A serine in a loop of Sjogren's syndrome/scleroderma autoantigen 1 (autoantigen p27, here an archaeal sequence) sat where all three heavy-chain CDRs of the starting antibody Fv met the target. The light chain covered a nearby helix. All structures were computed, as was every judgement of whether a swap helped, hurt or preserved binding; nothing was measured.

Target: MELMRRGATLLSETCPTCGGIMLRYKGVTFCPRCSGFTSVEEVEERLRAPGDLLGDLERMIYDGLREDARALRGAKDAEARSASLRLLKEELEVLEILLRIKDRERSSGK

Starting Fv: VH: QVQLKQSGPGLVQPGGSLSITCTVSGFSLTSYGVHWVRQSPGKGLEWLGVILSGGYTLYNTPFTSRLSINKDNSKSQVFFKMNSLQSNDTAIYYCARDYGEEVGNMLYWGQGTLVTVSA VL: DIQMTQSPVILSVSPGERVSFSCRASQSVLERLHWYQQRTNGSPRLLIKYADELESGIPSRFSGSGSGTDFTLSINSVESEDIADYYCQQSKLLPFTFGAGTKLELK

Folding the sequences together gives this model.
């Protein structure tokens, strides 16, 4: 529960491996028992790992898409709807670019 | 249509046990956690614990020794059992479903079960 | 445990008036603060989640604001159906805790 004091959120789903709790911190979902993480600093270090930057960016874009889709559902006039659609379009364009970069990375293989 | 229906009111002797069944419909217990909250004149609304979708339970610390929350997913039932009741346990007891993926707020509530503890 | 302090204990207003409910946490709960309405003989009803997100089906006259330790629920034009008790609840830390409530009544 120290992780919750630092801002991790408890999830309703339990760990598929050990049946324990699942937490989310800054977009990272983990089981404290299986991951071995005991502090938010360890989770933050995982977020900054160079080999996972593209994965982190992809996750952030999907989170933004969920938020903006929710806002679109709540839009009550044409102006609000247009603003939400513009944000979604920009996010999808970034996602497309990101996926193309990741595809080139895999092709390079080095 | 989501519903949580609780078993009826209880009269409990001091030192006795309380059992409440919360029967749910409109959602699966394998997809959502169910909380228990009581409301009394002395302490107001008080969170007692939660059973998570996978069956893991978390209890408010003062109740760990005398509260047990269990469920039967196939019967869509959550079982609340508390032992060693005293007069200050007189309250309305609620079961309530999680809002969604994150545990914290409660969207659908049962009708409440009035529990009276008296000699 | 995080203590939630609501003020005032009772709000008395006329129909159509704007009213605000105050909730203060003993330590930061970030935005993990939720508001419930409870009518006489009813169960709590979720109004606002995460400080400022209106729950589906709740009238738009309800709004929420705040973060950290100080939070406000507002009704911009009170209606007779709004007579109820209002509770804030934090979900940053276990145990989740509620305020003592504010009773809204009409003059």
């Amino acid at each position: 529960m120290e992780l919750m004091r630092r801002g991790a959120t408890l999830l309703s789903e339990t760990c598929p491996t050990c049946g324990g709790i699942m937490l989310r911190y800054k977009g990272v979902t983990f089981c404290p028992r299986c991951s071995g993480f005991t502090s938010v600093e360890e989770v933050e270090e995982r977020l900054r790992a160079p080999g996972d930057l593209l994965g982190d960016l992809e996750r952030m874009i999907y989170d933004g898409l969920r938020e903006d889709a929710r806002a679109l559902r709540g839009a009550k006039d044409a102006e609000a709807r247009s603003a939400s659609l513009r944000l979604l379009k920009e996010e999808l364009e970034v996602l497309e670019i990101l996926l193309r970069i990741k595809d080139r990375e895999r092709s390079s293989g080095k | 249509q989501v519903q949580l229906k609780q078993s009826g009111p209880g009269l409990v002797q001091p030192g006795g046990s309380l059992s409440i069944t919360c029967t749910v419909s409109g959602f699966s217990l394998t997809s959502y956690g169910v909380h228990w909250v009581r409301q009394s004149p002395g302490k107001g609304l008080e969170w007692l614990g939660v059973i998570l979708s996978g069956g893991y339970t978390l209890y408010n610390t003062p109740f760990t020794s005398r509260l047990s929350i269990n469920k039967d997913n196939s019967k869509s039932q959550v079982f609340f059992k508390m032992n060693s009741l005293q007069s200050n346990d007189t309250a309305i007891y609620y079961c309530a479903r999680d809002y969604g993926e994150e545990v914290g707020n409660m969207l659908y509530w049962g009708q409440g079960t009035l529990v009276t503890v008296s000699a | 445990d995080i203590q939630m302090t609501q003020s005032p204990v009772i709000l008395s207003v006329s129909p159509g008036e704007r009213v605000s409910f105050s909730c203060r946490a003993s330590q930061s709960v970030l935005e993990r603060l939720h508001w419930y309405q409870q009518r006489t003989n009813g169960s709590p009803r979720l109004l606002i989640k995460y400080a400022d997100e209106l729950e589906s089906g709740i009238p738009s006259r309800f709004s929420g604001s705040g973060s950290g330790t100080d939070f406000t629920l507002s009704i911009n034009s009170v209606e007779s159906e709004d007579i109820a008790d209002y509770y804030c609840q934090q979900s940053k830390l276990l145990p989740f805790t509620f305020g003592a409530g504010t009773k809204l009544e009409l003059k």

Numbering is sequential along each chain. Binder residues carry VH or VL, and unlabelled residues, such as that serine, S12, belong to the target.

The first candidate was VH S53T, in CDR-H2, where serine hydrogen-bonded to the S12 backbone. The model suggested higher affinity than before, and it became the working design. Threonine kept those bonds and packed against S12 and E13, probably through its extra methyl. VH G54 gained a backbone bond to T14, while VH D98 lost its bond to S12.

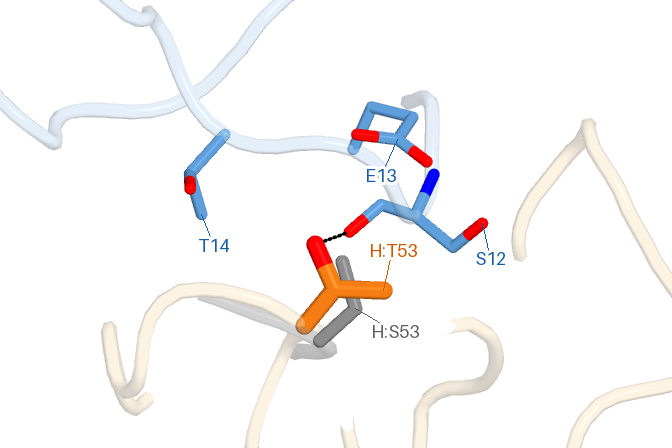
VH S53T beside S12, E13 and T14, with the old side chain gray, the new one orange and target residues blue. Only one of the repeated predictions is pictured each time, with dashes for its possible hydrogen bonds; the text follows the consensus of the predictions, so the two can differ.

VL L93I changed a CDR-L3 leucine resting on M4 and R5 in the helix. With it in place, the binder was predicted to roughly match the working design, which stayed. The similarly sized isoleucine covered the same residues.

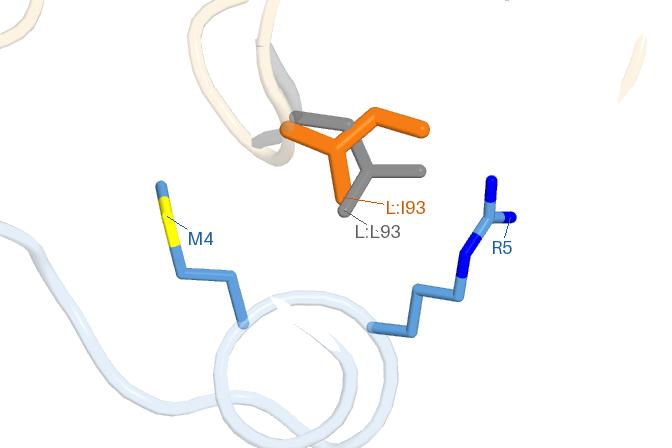
VL L93I with M4 and R5.

Next came VL R32K, VL E55H and VL L93D. The CDR-L1 arginine bonded to the G7 and A8 backbone and lay against G7 and T9, the glutamate had no steady contact, and the leucine touched M4 and R5. The predicted call was enhanced binding, and all three were kept. Lysine retained the backbone bonds and added one to T9. Aspartate packed on R5, whose charge may have suited it, and histidine stayed off the target. No swap could be credited alone.

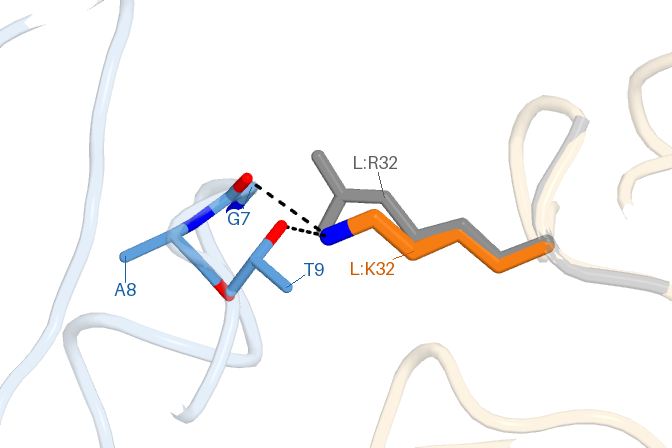
VL R32K near G7, A8 and T9, with the old binder laid onto the new pose.

VH E101Q and VH E102Q came with VL S91I. Both CDR-H3 glutamates formed salt bridges with R24, on a strand, while the serine grazed M4. Against the working design, this candidate was computed to be far worse. VH Q101 still hydrogen-bonded to R24, but both salt bridges vanished, and VL I91 made no steady contact. Lost charge pairing was a likely cause, though not an isolated one.

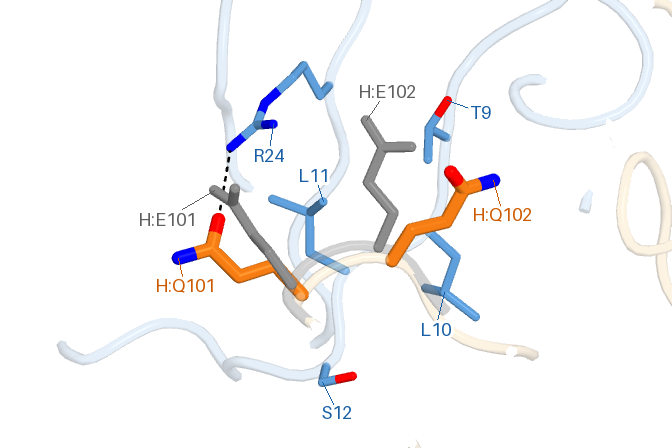
VH E101Q and VH E102Q with T9 to S12 and R24.

Another candidate combined VH L52F, VH E101G and VH V103K. The leucine packed on S12 and T14, the glutamate held R24 and the S12 backbone, and the valine paired backbones with L10 and lay along L10 to S12. Were these adopted, the target was expected to be held far more weakly. No reliable complex emerged to explain this, though putting a long, charged lysine against the target's leucines may have been costly.

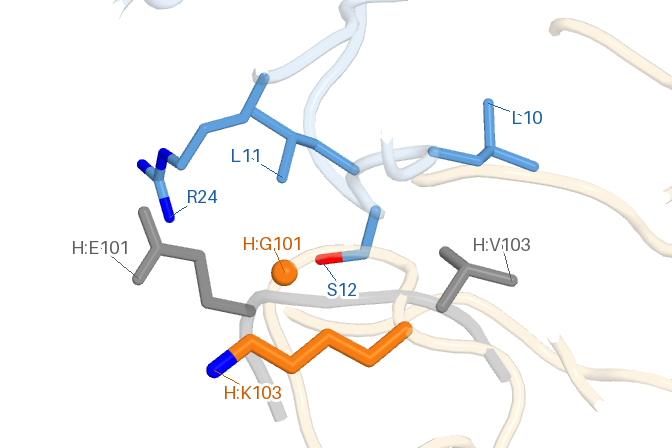
VH V103K and VH E101G, laid onto the earlier pose, with L10 to S12 and R24.

VH Y56R replaced a CDR-H2 tyrosine lying over G20 and I21. The model left affinity about where it was, so tyrosine stayed. Arginine only brushed T14, G19 and I21, but VH L58 now packed on I21, perhaps compensating.

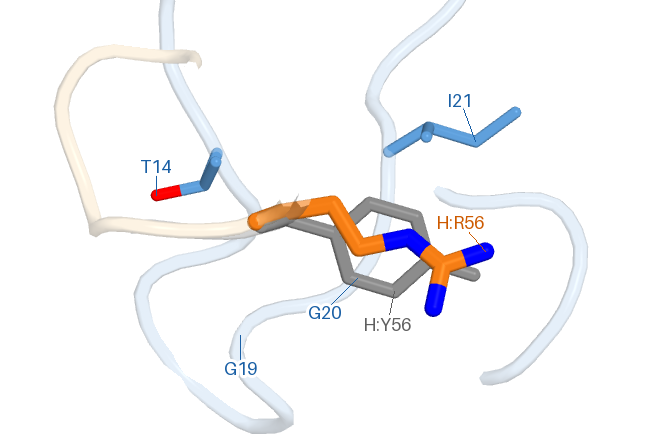
VH Y56R with T14 and G19 to I21.

VH D98E, VH G100L and VL S91P altered residues on the fringe, the first two skimming S12 and the third M4. With them, the binder was predicted to fall far below the working design. Glutamate gained a hydrogen bond to S12, but VH L58 left L10 and VL K32 lost its bond to A8. Removing a glycine and inserting a proline may have strained the CDR3 loops.

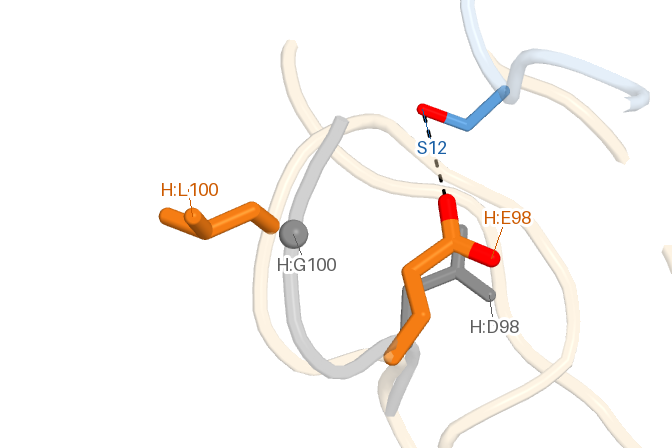
VH G100L and VH D98E near S12, with the old binder laid onto the new pose.

VH E101D was paired with VL K92I. The glutamate engaged S12 and R24, and the lysine lay against R5 and bonded to its backbone. The prediction was enhanced binding, and both entered the working design. The shorter acid kept its contacts. Isoleucine gave up the backbone bond but packed on M4 and R5, and VL D93 formed a salt bridge with R5. Removing a positive charge beside that arginine plausibly helped, although neither swap was tried alone.

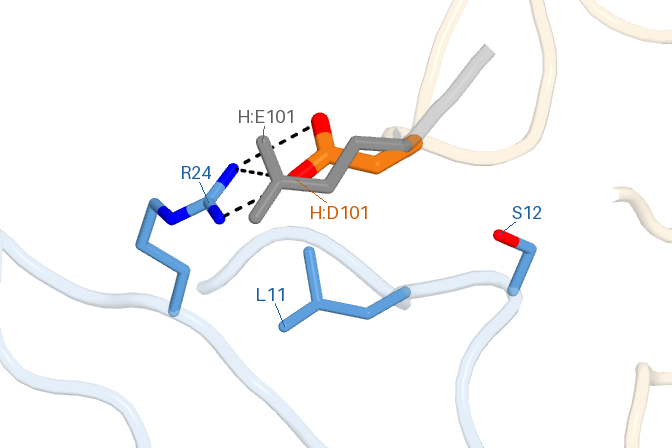
VH E101D with L11, S12 and R24.

VH S31A, VH G100L and VH V103Y followed. The serine and glycine lightly touched S12, and the valine lined L10 to S12. Compared with the working design, modelled binding was far worse, and no dependable pose was found. Tyrosine may have been too bulky for the valine's place, but VH G100L, now part of a second large loss, was also suspect.

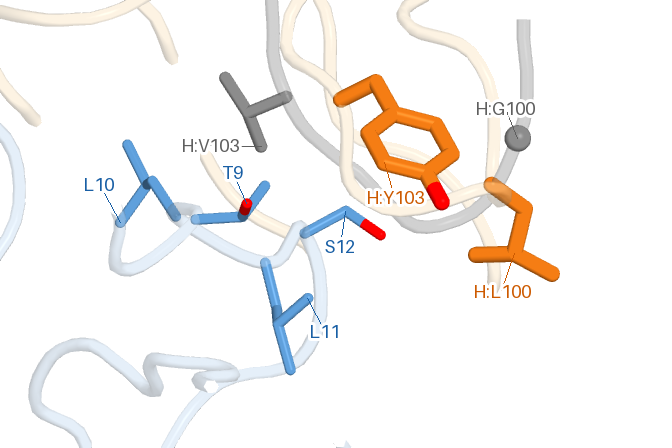
VH V103Y and VH G100L, laid onto the earlier pose, with T9 to S12.

The next candidate carried VH D101N, VL L30H and VL L94I. The aspartate held S12 and R24, VL L30 skirted R5 to G7, and VL L94 packed on M4. If adopted, it was expected to hold the target about equally tightly, so it was set aside. Asparagine kept the S12 backbone bonds but lost the salt bridge, and isoleucine hardly reached M4. Histidine packed on R6, while VL I2 and VL Q27 reached R5. Either these gains offset the losses or this bridge was dispensable while VH E102 remained.

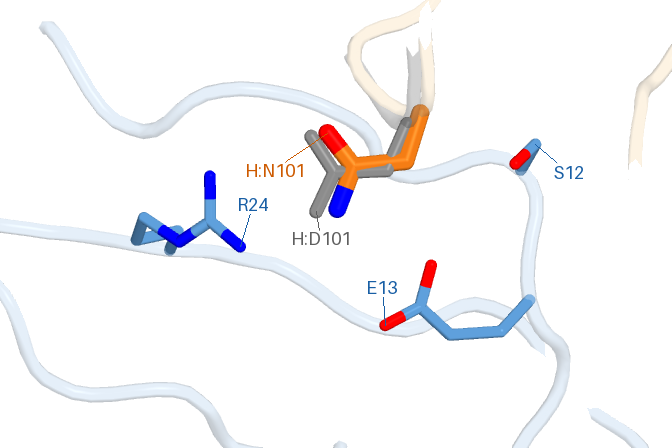
VH D101N with S12, E13 and R24.

VH T30H changed a CDR-H1 residue with no lasting target contact. The model suggested essentially unchanged affinity, and the swap was not kept. Histidine also stayed clear of the target, and a new bond from VH T53 to the T14 backbone brought no evident benefit.

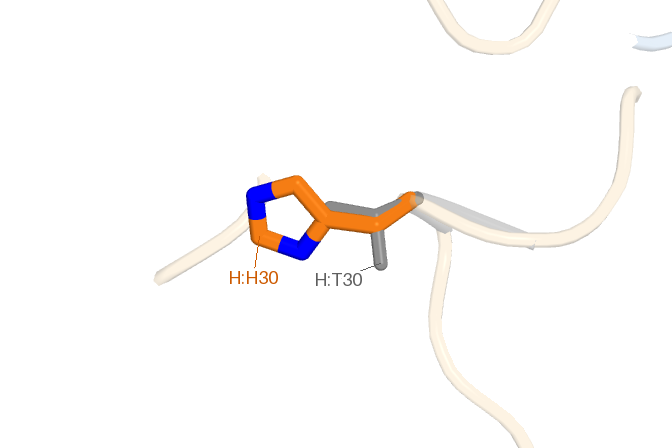
VH T30H, with no target residue close enough to draw.

VH T53R, VH Y56F and VL D93E were tried together. Threonine bonded to S12 and packed on S12 and E13, tyrosine covered G20 and I21, and aspartate paired with R5. With these in place, the binder was predicted to underperform the working design. Phenylalanine and glutamate preserved their contacts, but arginine lost threonine's side-chain bond to the S12 backbone, and VH G54 lost T14. That pointed toward the missing hydroxyl at VH 53 without proving it.

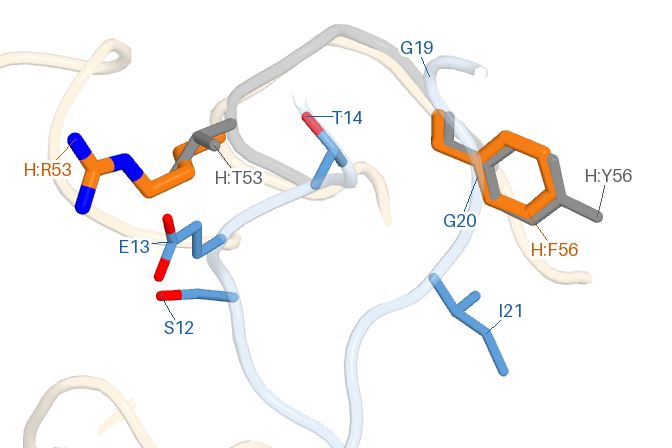
VH T53R and VH Y56F with S12 to T14 and G19 to I21.

VH L52Y and VH L58I changed CDR-H2 leucines, the first on S12 and T14 and the second earlier seen on L10. The predicted call was greatly reduced binding. Tyrosine reached on to I21, isoleucine made only faint contact there and none with L10, VH G54 lost T14, and VH Y56 left G20. The larger ring may have displaced the loop.

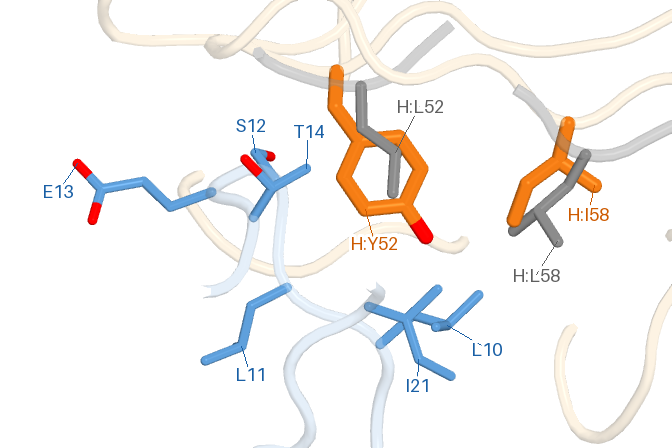
VH L52Y and VH L58I with L10 to T14 and I21.

Then came VH T30V, VH Y56W and VH E102P. The threonine was off the interface, the tyrosine covered G20 and I21, and the glutamate packed on T9 and paired with R24. Relative to the working design, the computed result was far worse. Valine touched nothing steadily, and tryptophan lay on G19, G20 and R33. Proline lost the salt bridge, and neighbouring VH D101 lost its backbone bonds to S12, suggesting a distorted CDR-H3.

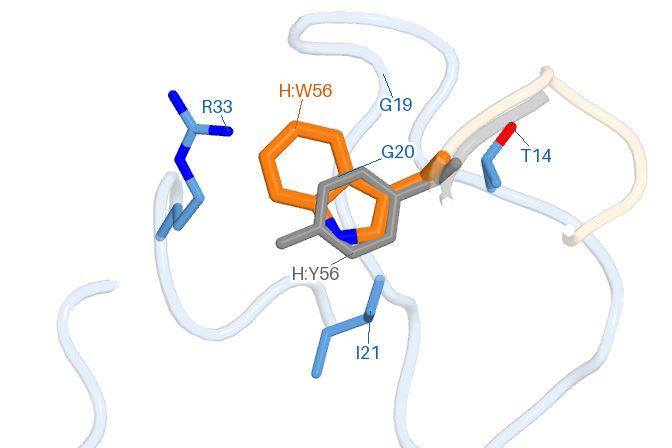
VH Y56W with T14, G19 to I21 and R33.

VH Y56L replaced the ring over G20 and I21 with an aliphatic side chain. Were it adopted, the target was expected to be held about as tightly, and the working design stood. Leucine covered the same residues, so aromaticity seemed unnecessary.

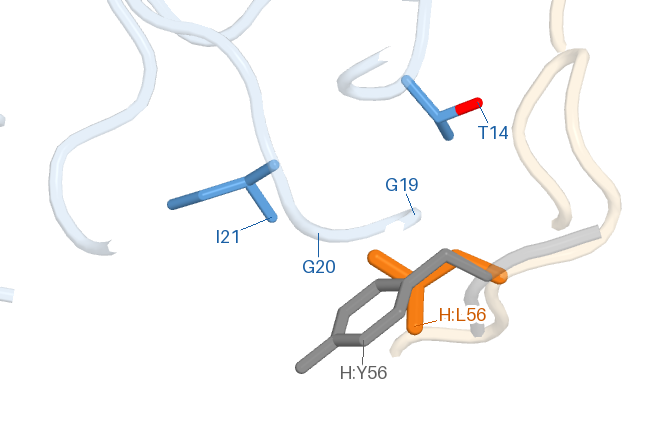
VH Y56L with T14 and G19 to I21.

VH Y56T put a small polar residue in place of that same tyrosine. The model again put affinity about level, and tyrosine remained. Threonine traded the packing for a hydrogen bond to the G19 backbone, while VH L58 took up I21. This edge of the site appeared to accept quite different chemistries.

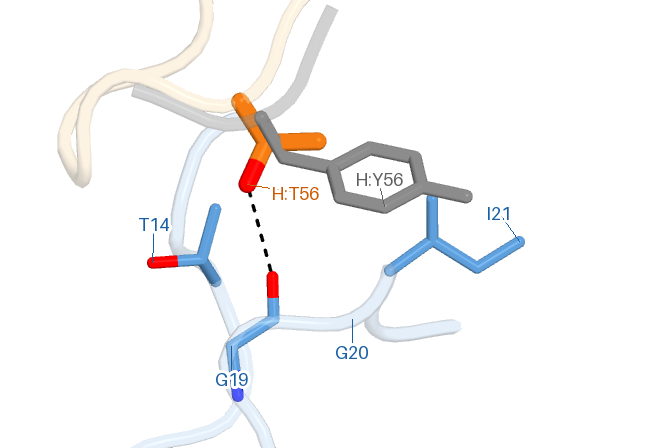
VH Y56T with T14 and G19 to I21.

VH S31P, VH G33P and VH D101K changed two CDR-H1 residues grazing S12 and the aspartate that held S12 and R24. With them in place, the binder was predicted to trail the working design by a wide margin. VH P33 packed on S12, but CDR-H2 lost contacts along S12 to T14. Lysine kept the backbone bonds and lost the salt bridge. Repulsion from R24 and proline strain were both plausible.

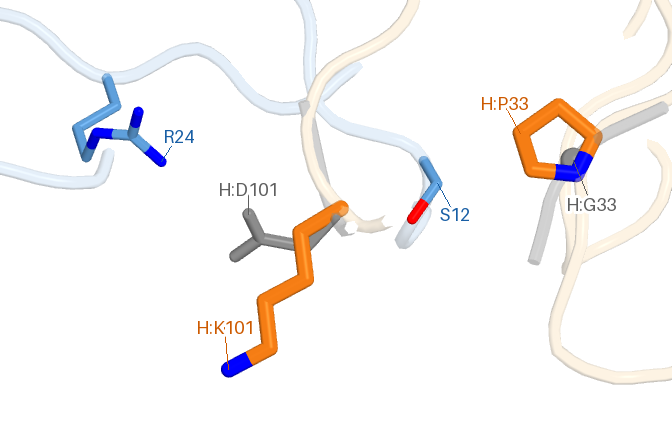
VH D101K and VH G33P with S12 and R24.

VH G33A, VH M106I and VL L94Y came as a set. The glycine skimmed S12, the methionine had no steady contact, and the leucine rested on M4. The prediction was enhanced binding, and all three were kept. Alanine packed on S12, tyrosine stayed on M4, and isoleucine remained off the target. VL I2 and VL Q27 reached R5 and VL D93 reached M1, though VH T53 left E13 and VL K32 left A8. A snugger fit at the serine or the helix may have contributed, but the swaps were not separated.

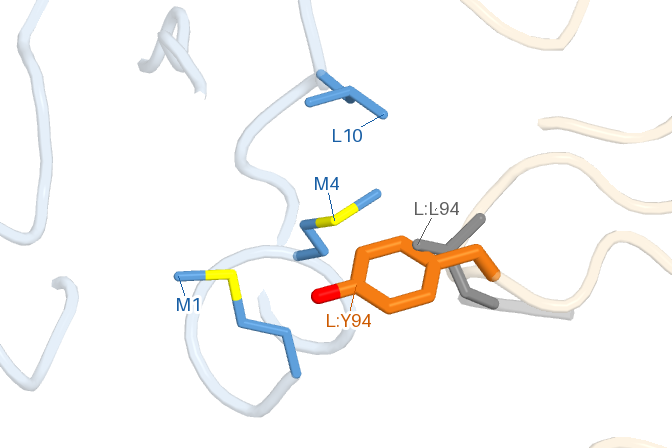
VL L94Y with M1, M4 and L10.

That candidate was the best overall, with a confidently modelled interface and predicted binding far better than the start. It carried VH G33A, S53T, E101D and M106I, and VL R32K, E55H, K92I, L93D and L94Y.

Final Fv: VH: QVQLKQSGPGLVQPGGSLSITCTVSGFSLTSYAVHWVRQSPGKGLEWLGVILTGGYTLYNTPFTSRLSINKDNSKSQVFFKMNSLQSNDTAIYYCARDYGDEVGNILYWGQGTLVTVSA VL: DIQMTQSPVILSVSPGERVSFSCRASQSVLEKLHWYQQRTNGSPRLLIKYADELHSGIPSRFSGSGSGTDFTLSINSVESEDIADYYCQQSIDYPFTFGAGTKLELK

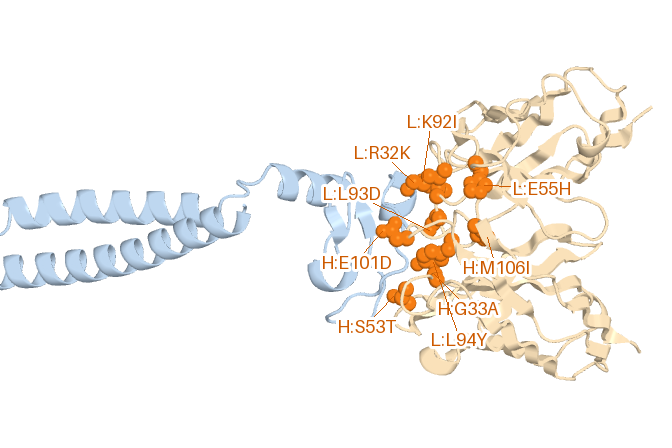
The final complex, with the target pale blue, the binder pale orange and side chains that differ from the start as orange spheres.

The predictions favored a close fit around L10 to T14: threonine at VH 53, the only swap that helped on its own, with alanine at VH 33, leucine at VH 52, valine at VH 103 and CDR-H3 backbone bonds to L10 and S12. They favored acids facing R24 at VH 101 and 102, although one candidate tolerated asparagine at VH 101. On the light chain, they favored lysine at VL 32 for G7 and T9, hydrophobic side chains at VL 92 and 94 for M4, and aspartate at VL 93 for R5. VH 56 was permissive.

The things to avoid, all inferred from combined swaps, were bulky residues at VH 52, 53, 100 or 103, prolines in the contact loops, and neutralizing both acids or placing a positive charge opposite R24.